User: What is the target?

Advisor: It is a Ras-associating domain-containing protein, possibly just one domain of it, from the fish group Clupeocephala. The site spans several strands and a neighbouring helix. All structures and binding outcomes here are computed, not measured.

User: Here is the target: MELKVWVDGALRVVCGLSQNTSCQDVVISLAQAIGQTGRYVLIMKVRGTERPLVADECPLQQLVQLGQLASEVQFILRRNGSVLRNGPQEEEISAVK

And the starting minibinder: NPSGLPIKVLDANRPAMRAAMRYVRRLRRRGFSLEEIRARGLRWARRNVKSARDREDIAYYLRALN

Computed backbone of the complex, before any changes:
């Protein structure tokens, strides 16, 4: 199963996914493909609402849960800065090259 | 991953990859099996795609289909 993810305005296709593939695995693979280390968040966007996925969420399972709305989902990879926040830091995934 | 196939990230903006993904979508709509889609996709890539890198990426995409 493939997943389409926007990275800096360029579309990437992530192949080799299963229902159990974690968000962490996807982010690490994307960061390696773009050649940049850092902290990233995988965003699921539906009808203007953005939700970050945490490391052990599975993107394909999230699509199943959305049912008919799955066709409207956009996945976006964003590189976060070093700004510390209460709570949301667990969505950030470290990609080390 | 029960398929054993590693995760790989492909560039969907390359014209050859876009054409391959479009071709696969047409075959899925016609109800072809995954085995047939892979075989037809590989033949299509041999005939229509000149870049060896693009052919390798398309082959990986075809192997990864579920």
């Amino acid at each position: 199963m493939e997943l389409k993810v926007w990275v800096d305005g360029a579309l990437r296709v992530v192949c080799g996914l299963s229902q159990n593939t974690s968000c962490q695995d996807v982010v690490i693979s994307l960061a390696q493909a773009i050649g940049q280390t850092g902290r990233y968040v995988l965003i699921m966007k539906v009808r203007g609402t953005e939700r970050p996925l945490v490391a052990d969420e599975c993107p394909l399972q999230q699509l199943v849960q959305l049912g008919q709305l799955a066709s409207e989902v956009q996945f976006i990879l964003r590189r976060n800065g070093s700004v510390l926040r209460n709570g949301p830091q667990e969505e950030e995934i470290s990609a080390v090259k | 991953n029960p398929s054993g196939l590693p995760i790989k990230v492909l560039d969907a903006n390359r014209p050859a990859m876009r054409a391959a993904m479009r071709y696969v979508r047409r075959l899925r709509r016609r109800g072809f099996s995954l085995e047939e889609i892979r075989a037809r996709g590989l033949r299509w890539a041999r005939r229509n795609v000149k870049s060896a890198r693009d052919r390798e990426d398309i082959a990986y995409y075809l192997r990864a289909l579920n």

The first trial changes binder Leu5 to Tyr, Lys8 to Ser and Val9 to Pro. Leu5 grazes target Gly16, Lys8 pairs backbones with target Cys15, and Val9 packs against target Arg12, Val14, Ser29, Leu30 and Ala33. True or false: this costs binding.

Advisor: True, predicted binding falls sharply, and no reliable pose emerges. Proline lacks a backbone NH and may disrupt strand pairing, though the three substitutions cannot be separated.

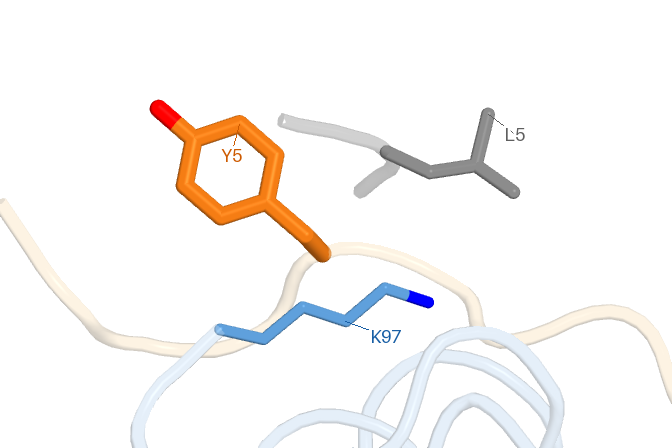
Leu5 to Tyr, overlaid on the earlier pose near target Lys97, with the old side chain gray, the new orange and the target blue. Each close-up shows one of several predicted models, with close polar atoms joined by dashes; only those that persist from model to model count as bonds in the text.

User: Next, binder Asn13 to Pro and Ala52 to Pro. Asn13 brushes target Ala10 and Leu11; Ala52 makes no lasting contact. Does the variant hold on as well?

Advisor: No, it is predicted to hold far less well, with no dependable pose. Either proline might distort the binder's backbone.

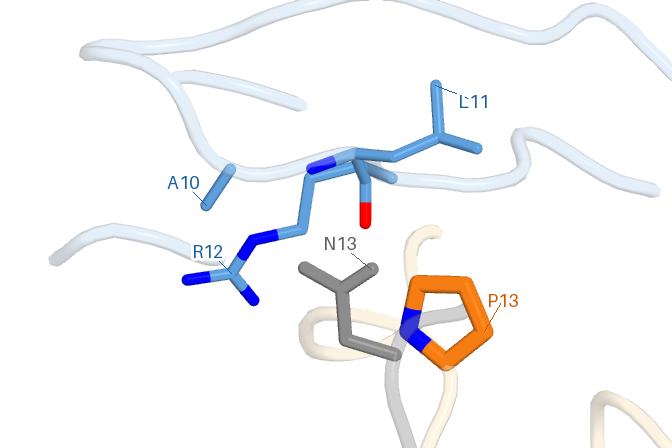
Asn13 to Pro, overlaid on the earlier pose beside target Ala10, Leu11 and Arg12.

User: Take binder Ile7 to Met and Leu34 to Ala. Ile7, in a loop, rests on target Leu17 and Asp25; Leu34 is off the interface. Weaker or stronger?

Advisor: Stronger, by prediction, and this becomes the baseline, the design that further substitutions build on. Met7 adds target Val14, Thr21 and Val26, probably through its longer reach, while Ala34 stays clear. Credit remains shared.

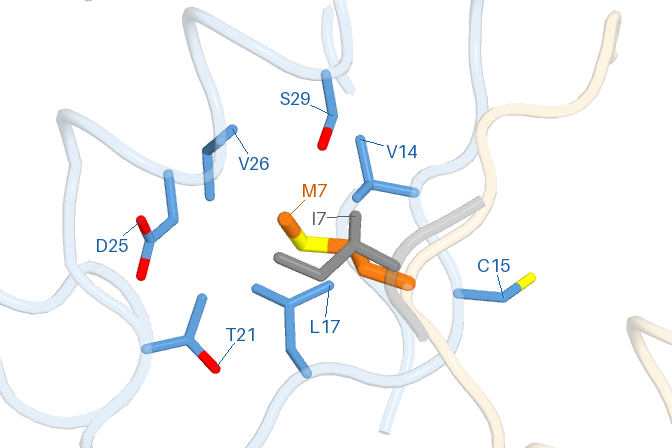
Ile7 to Met among target Val14, Leu17, Thr21, Asp25 and Val26.

User: Binder Tyr61, in the third helix, lies against target Glu2 and Cys15. What does Tyr61 to Leu do to predicted binding?

Advisor: Improvement, and it is carried forward. Leu61 keeps both partners, and binder Leu10 gains packing on target Val13. The smaller side chain may let the surfaces settle together.

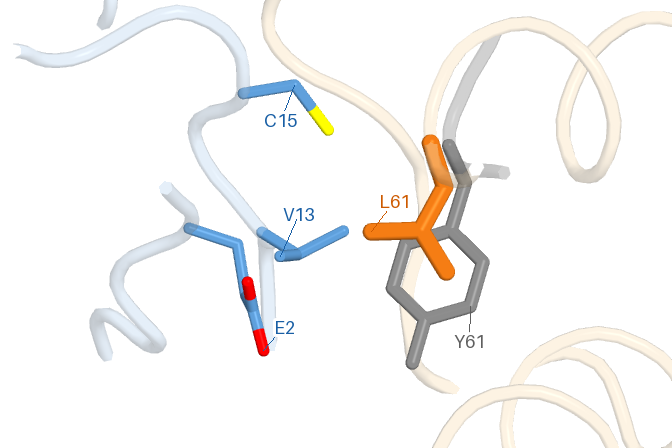
Tyr61 to Leu beside target Glu2, Val13 and Cys15.

User: Binder Leu65 only skims target Met1 and Glu2. Would Leu65 to Val loosen the grip?

Advisor: Yes, the modelled grip loosens greatly. Val65 makes no steady contact, but so small a loss hardly explains the drop.

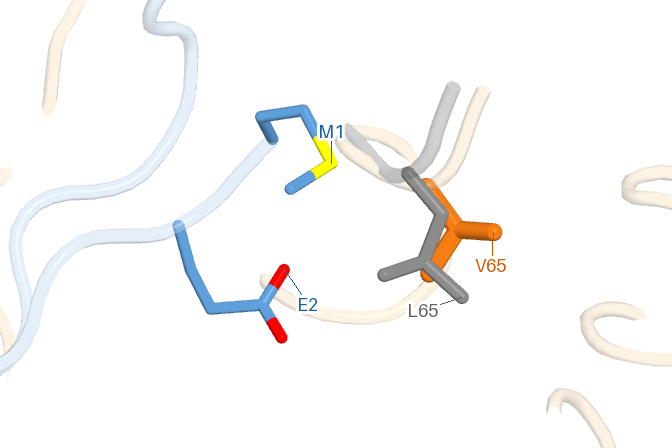
Leu65 to Val near target Met1 and Glu2.

User: Now binder Leu10 to Arg, Leu42 to Arg and Leu65 to Gln. Leu10 pairs backbones with target Val13 and packs on it and Cys15, Leu42 is off the interface, and Leu65 skims the target's tip. Should one anticipate weaker binding?

Advisor: No, far better binding is anticipated, making this the baseline. Arg10 keeps its hold on target Val13 and forms a salt bridge with target Glu2, despite the like charge of target Lys4 nearby. The pose shifts, and binder Asp57 bridges to that lysine. Arg42 and Gln65 make no lasting contact. Charge pairing plausibly helps, though no substitution is isolated.

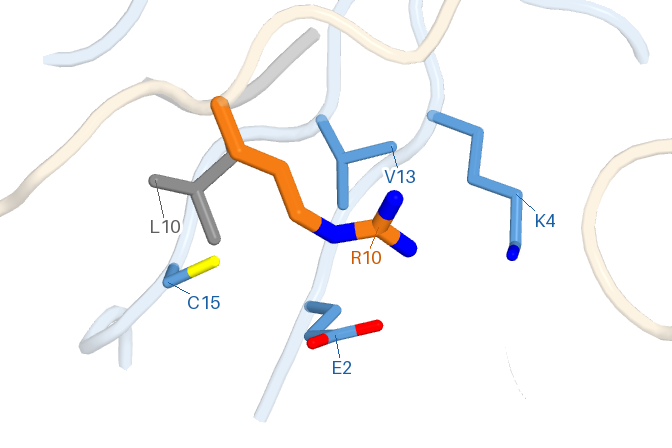
Leu10 to Arg with target Glu2, Lys4, Val13 and Cys15.

User: Binder Asn66, at the chain's end, has no steady partner. True or false: Asn66 to Phe costs binding.

Advisor: True, the predicted loss is large. Phe66 finds no partner either, and binder Asp57 loses target Lys4 and Leu11. The contacts do not reveal why.

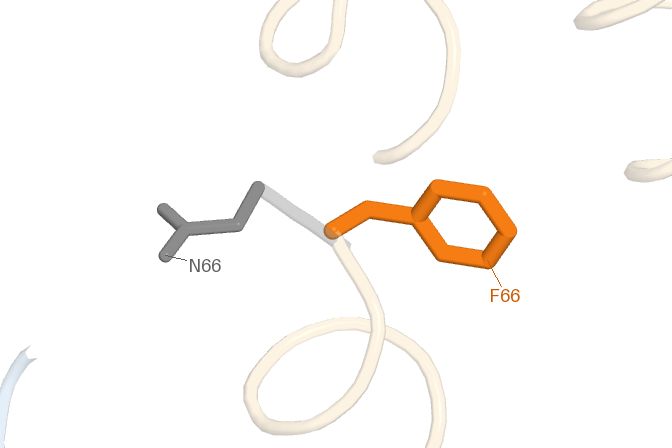
Asn66 to Phe, with the old binder overlaid on the new pose and no target residue nearby.

User: Consider binder Val9 to Lys, Arg10 to Lys and Ala64 to His. Val9 sits against target Arg12, Ser29, Leu30 and Ala33, Arg10 bridges to target Glu2, and Ala64 touches target Gln74. Does it hold as well?

Advisor: No, far less well by prediction, without a trustworthy pose. A charge in Val9's largely nonpolar niche is one suspect among the three.

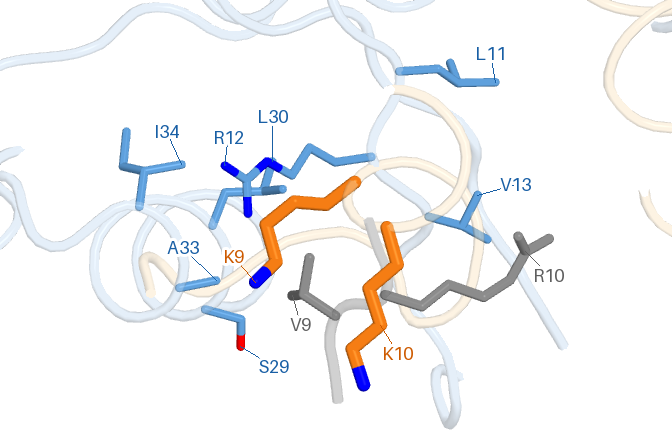
Val9 to Lys and Arg10 to Lys, overlaid on the earlier pose near target Arg12, Val13, Leu30 and Ala33.

User: What about binder Arg10 to Val, Met21 to Leu and Asp57 to Trp? Arg10 and Asp57 bridge to target Glu2 and Lys4, while Met21 grazes target Trp6 and Gly9. Weaker or stronger?

Advisor: Much weaker, the prediction says. In a shifted pose, Val10 keeps only its backbone bond and Trp57 loses touch. Leu21 and binder Arg25 reach target Glu2 and Lys4, apparently without making up for the lost bridges.

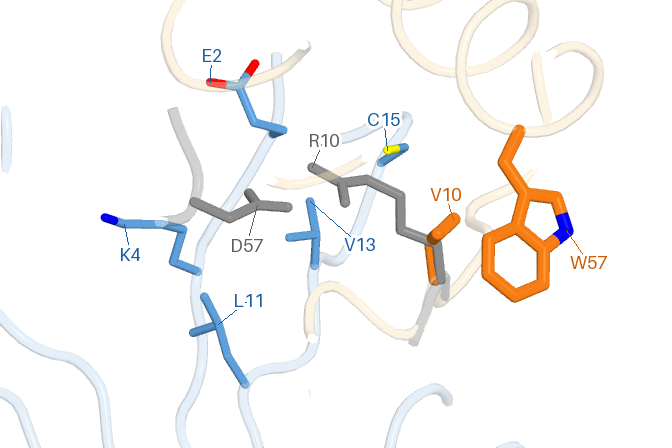
Arg10 to Val and Asp57 to Trp around target Glu2, Lys4 and Val13.

User: Another trial changes binder Arg10 to Phe, Asp11 to Phe and Asp57 to Leu. Arg10 and Asp57 form those bridges, and Asp11 brushes target Leu11. The predicted consequence?

Advisor: Decline, and a steep one. The pose moves, with Phe10 on target Val13, Phe11 on target Ala10 and Arg12, and Leu57 detached. Nonpolar packing seems a poor replacement for the charge pairs.

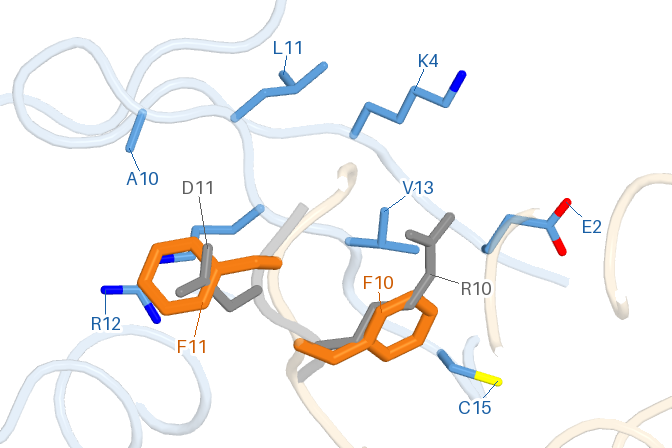
Arg10 to Phe and Asp11 to Phe near target Glu2, Ala10, Arg12 and Val13.

User: Binder Arg63 hydrogen-bonds to the backbone of target Ser71. Would Arg63 to Lys lose grip?

Advisor: Yes, the computed grip is far looser. Lys63 makes no stable contact and the pose shifts. Charge alone seems insufficient; arginine's longer reach and forked tip may matter.

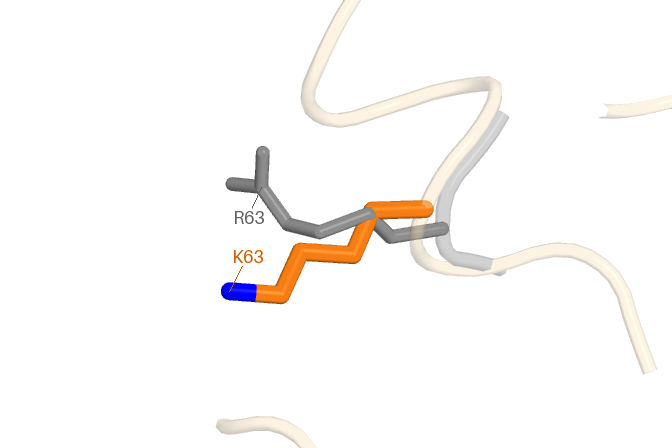
Arg63 to Lys, with the old binder overlaid on the new pose and no target residue nearby.

User: In the baseline, binder Leu61 packs on target Trp6. Should one anticipate weaker binding from Leu61 to Ile?

Advisor: Yes, much weaker binding is anticipated. Ile61 still meets target Trp6, but binder Tyr60 loses it, and binder Asp57 leaves target Leu11. Branching next to the backbone may unsettle this helix's fit.

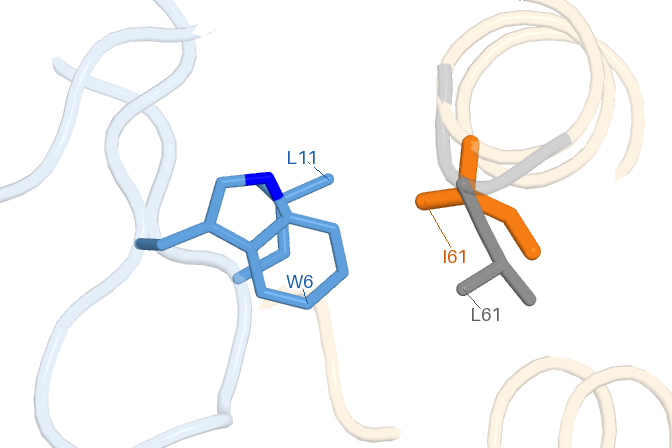
Leu61 to Ile beside target Trp6 and Leu11.

User: Back to binder Arg63 and its bond to target Ser71. True or false: Arg63 to Gln costs binding.

Advisor: True, predicted binding drops heavily. Gln63 misses the target, and binder Asp57's salt bridge goes too. Like lysine, glutamine is probably too short.

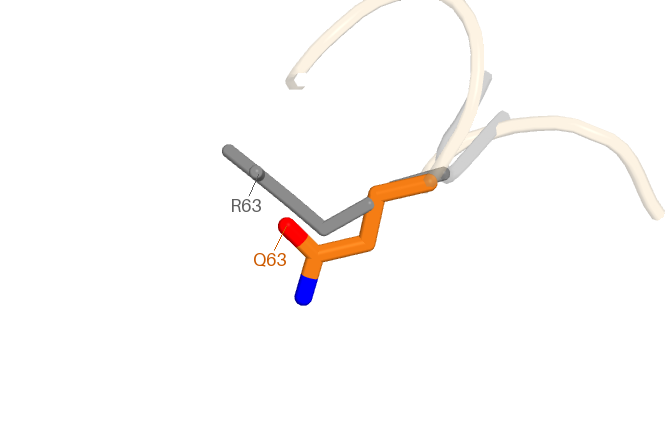
Arg63 to Gln, with the old binder overlaid on the new pose and no target residue nearby.

User: Binder Tyr60 packs on target Lys4, Trp6, Leu11 and Gln74, and hydrogen-bonds with Lys4, Gln74 and Phe75. Does Tyr60 to Ala hold as well?

Advisor: No, it is predicted to hold less well. Ala60 touches only target Leu11. Binder Asp11 gains a bridge to target Arg12 and binder Ala64 reaches target Trp6, perhaps cushioning the loss of the ring and hydroxyl.

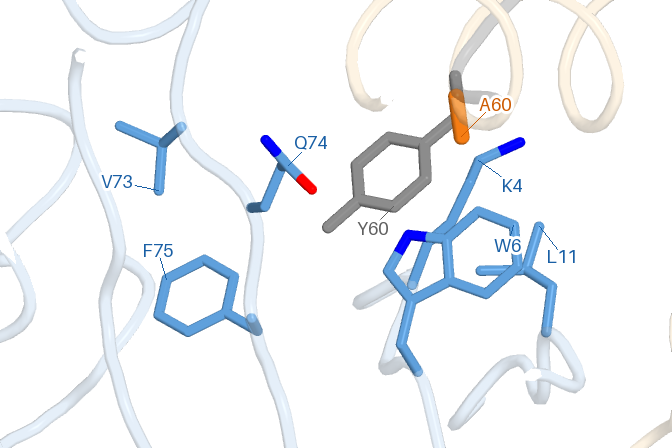
Tyr60 to Ala among target Lys4, Trp6, Leu11, Gln74 and Phe75.

User: Binder Met7 rests on target Leu17, Thr21 and Asp25. Is Met7 to Ile weaker or stronger?

Advisor: Weaker, as modelled. Ile7 retains only target Leu17. This lone reversal supports the idea that methionine's reach helped earlier.

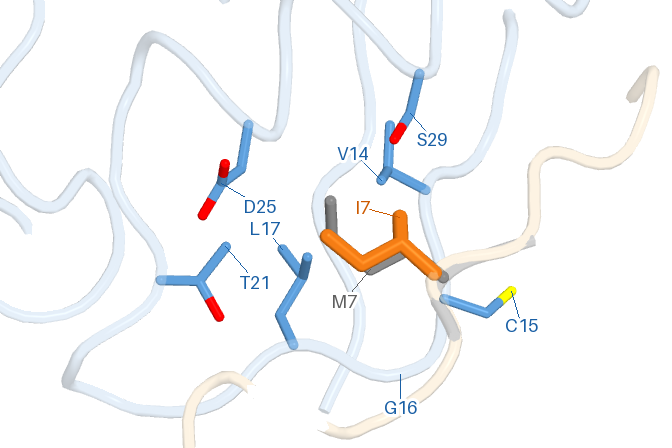
Met7 to Ile near target Leu17, Thr21 and Asp25.

User: Now combine Met7 to Ile, at that same patch, with binder Lys8 to Arg. Lys8 pairs backbones with target Cys15. A verdict on the predicted effect?

Advisor: Decline. Arg8 keeps the pairing and adds packing on target Cys15, while Ile7 touches target Leu17 and Ser29. Neither appears to replace methionine's contacts.

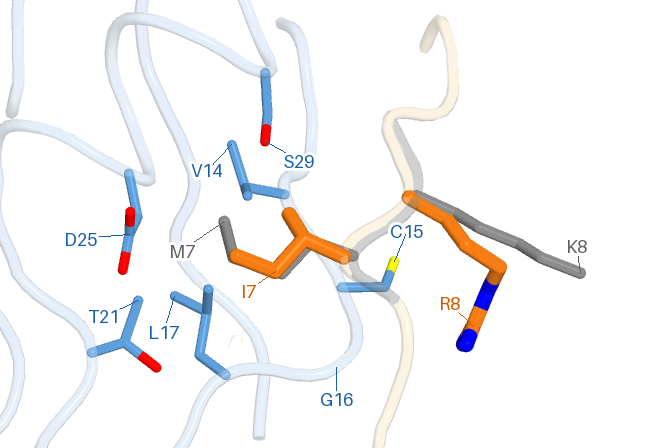
Met7 to Ile and Lys8 to Arg near target Cys15, Leu17 and Ser29.

User: Binder Arg10 bridges to target Glu2 and lies along target Val13. Would Arg10 to Leu alone loosen the grip?

Advisor: Yes, the predicted grip loosens. Leu10 keeps the backbone bond and packs on target Cys15, but the pose shifts and the bridges from binder positions 10 and 57 both vanish. Arginine thus seems to help set the docking position.

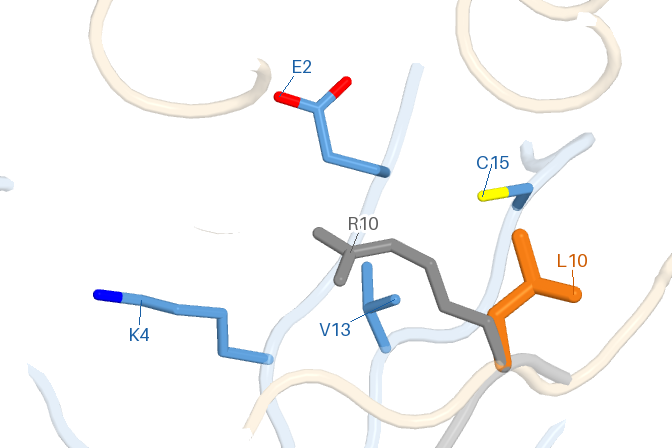
Arg10 to Leu with target Glu2, Lys4, Val13 and Cys15.

User: Which design is best overall?

Advisor: The sixth trial's, which carries Met7, Arg10, Ala34, Arg42, Leu61 and Gln65. It is predicted to bind far better than the start, with a confidently modelled interface.

Its sequence is: NPSGLPMKVRDANRPAMRAAMRYVRRLRRRGFSAEEIRARGRRWARRNVKSARDREDIAYLLRAQN

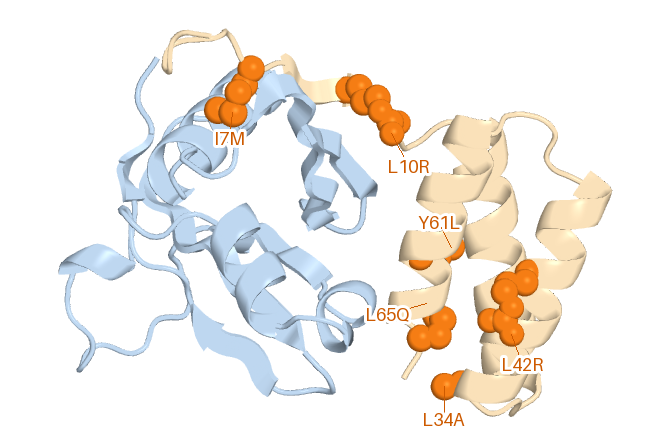
The final complex, with the target pale blue, the binder pale orange and substituted side chains as orange spheres.

User: What does this target want from a binder?

Advisor: The predictions favor a short strand whose backbone at binder positions 8, 10 and 12 pairs with target Cys15, Val13 and Leu11. Long, flexible Met7 covers target Leu17, Thr21 and Asp25, compact Val9 nestles against the target's helix, and Arg10 meets target Glu2.

On the binder's third helix, they favor acidic Asp57 opposite target Lys4, Tyr60 for packing and hydrogen bonds, Leu61 against target Trp6, and Arg63 reaching target Ser71's backbone. Val9 and Asp57 change only alongside other residues, so their roles are less certain.

The predictions disfavor isoleucine at binder position 7 or 61, shorter side chains at 60 or 63, nonpolar replacements for the charge pairs, Val65 and Phe66, and probably prolines in or beside the pairing strand.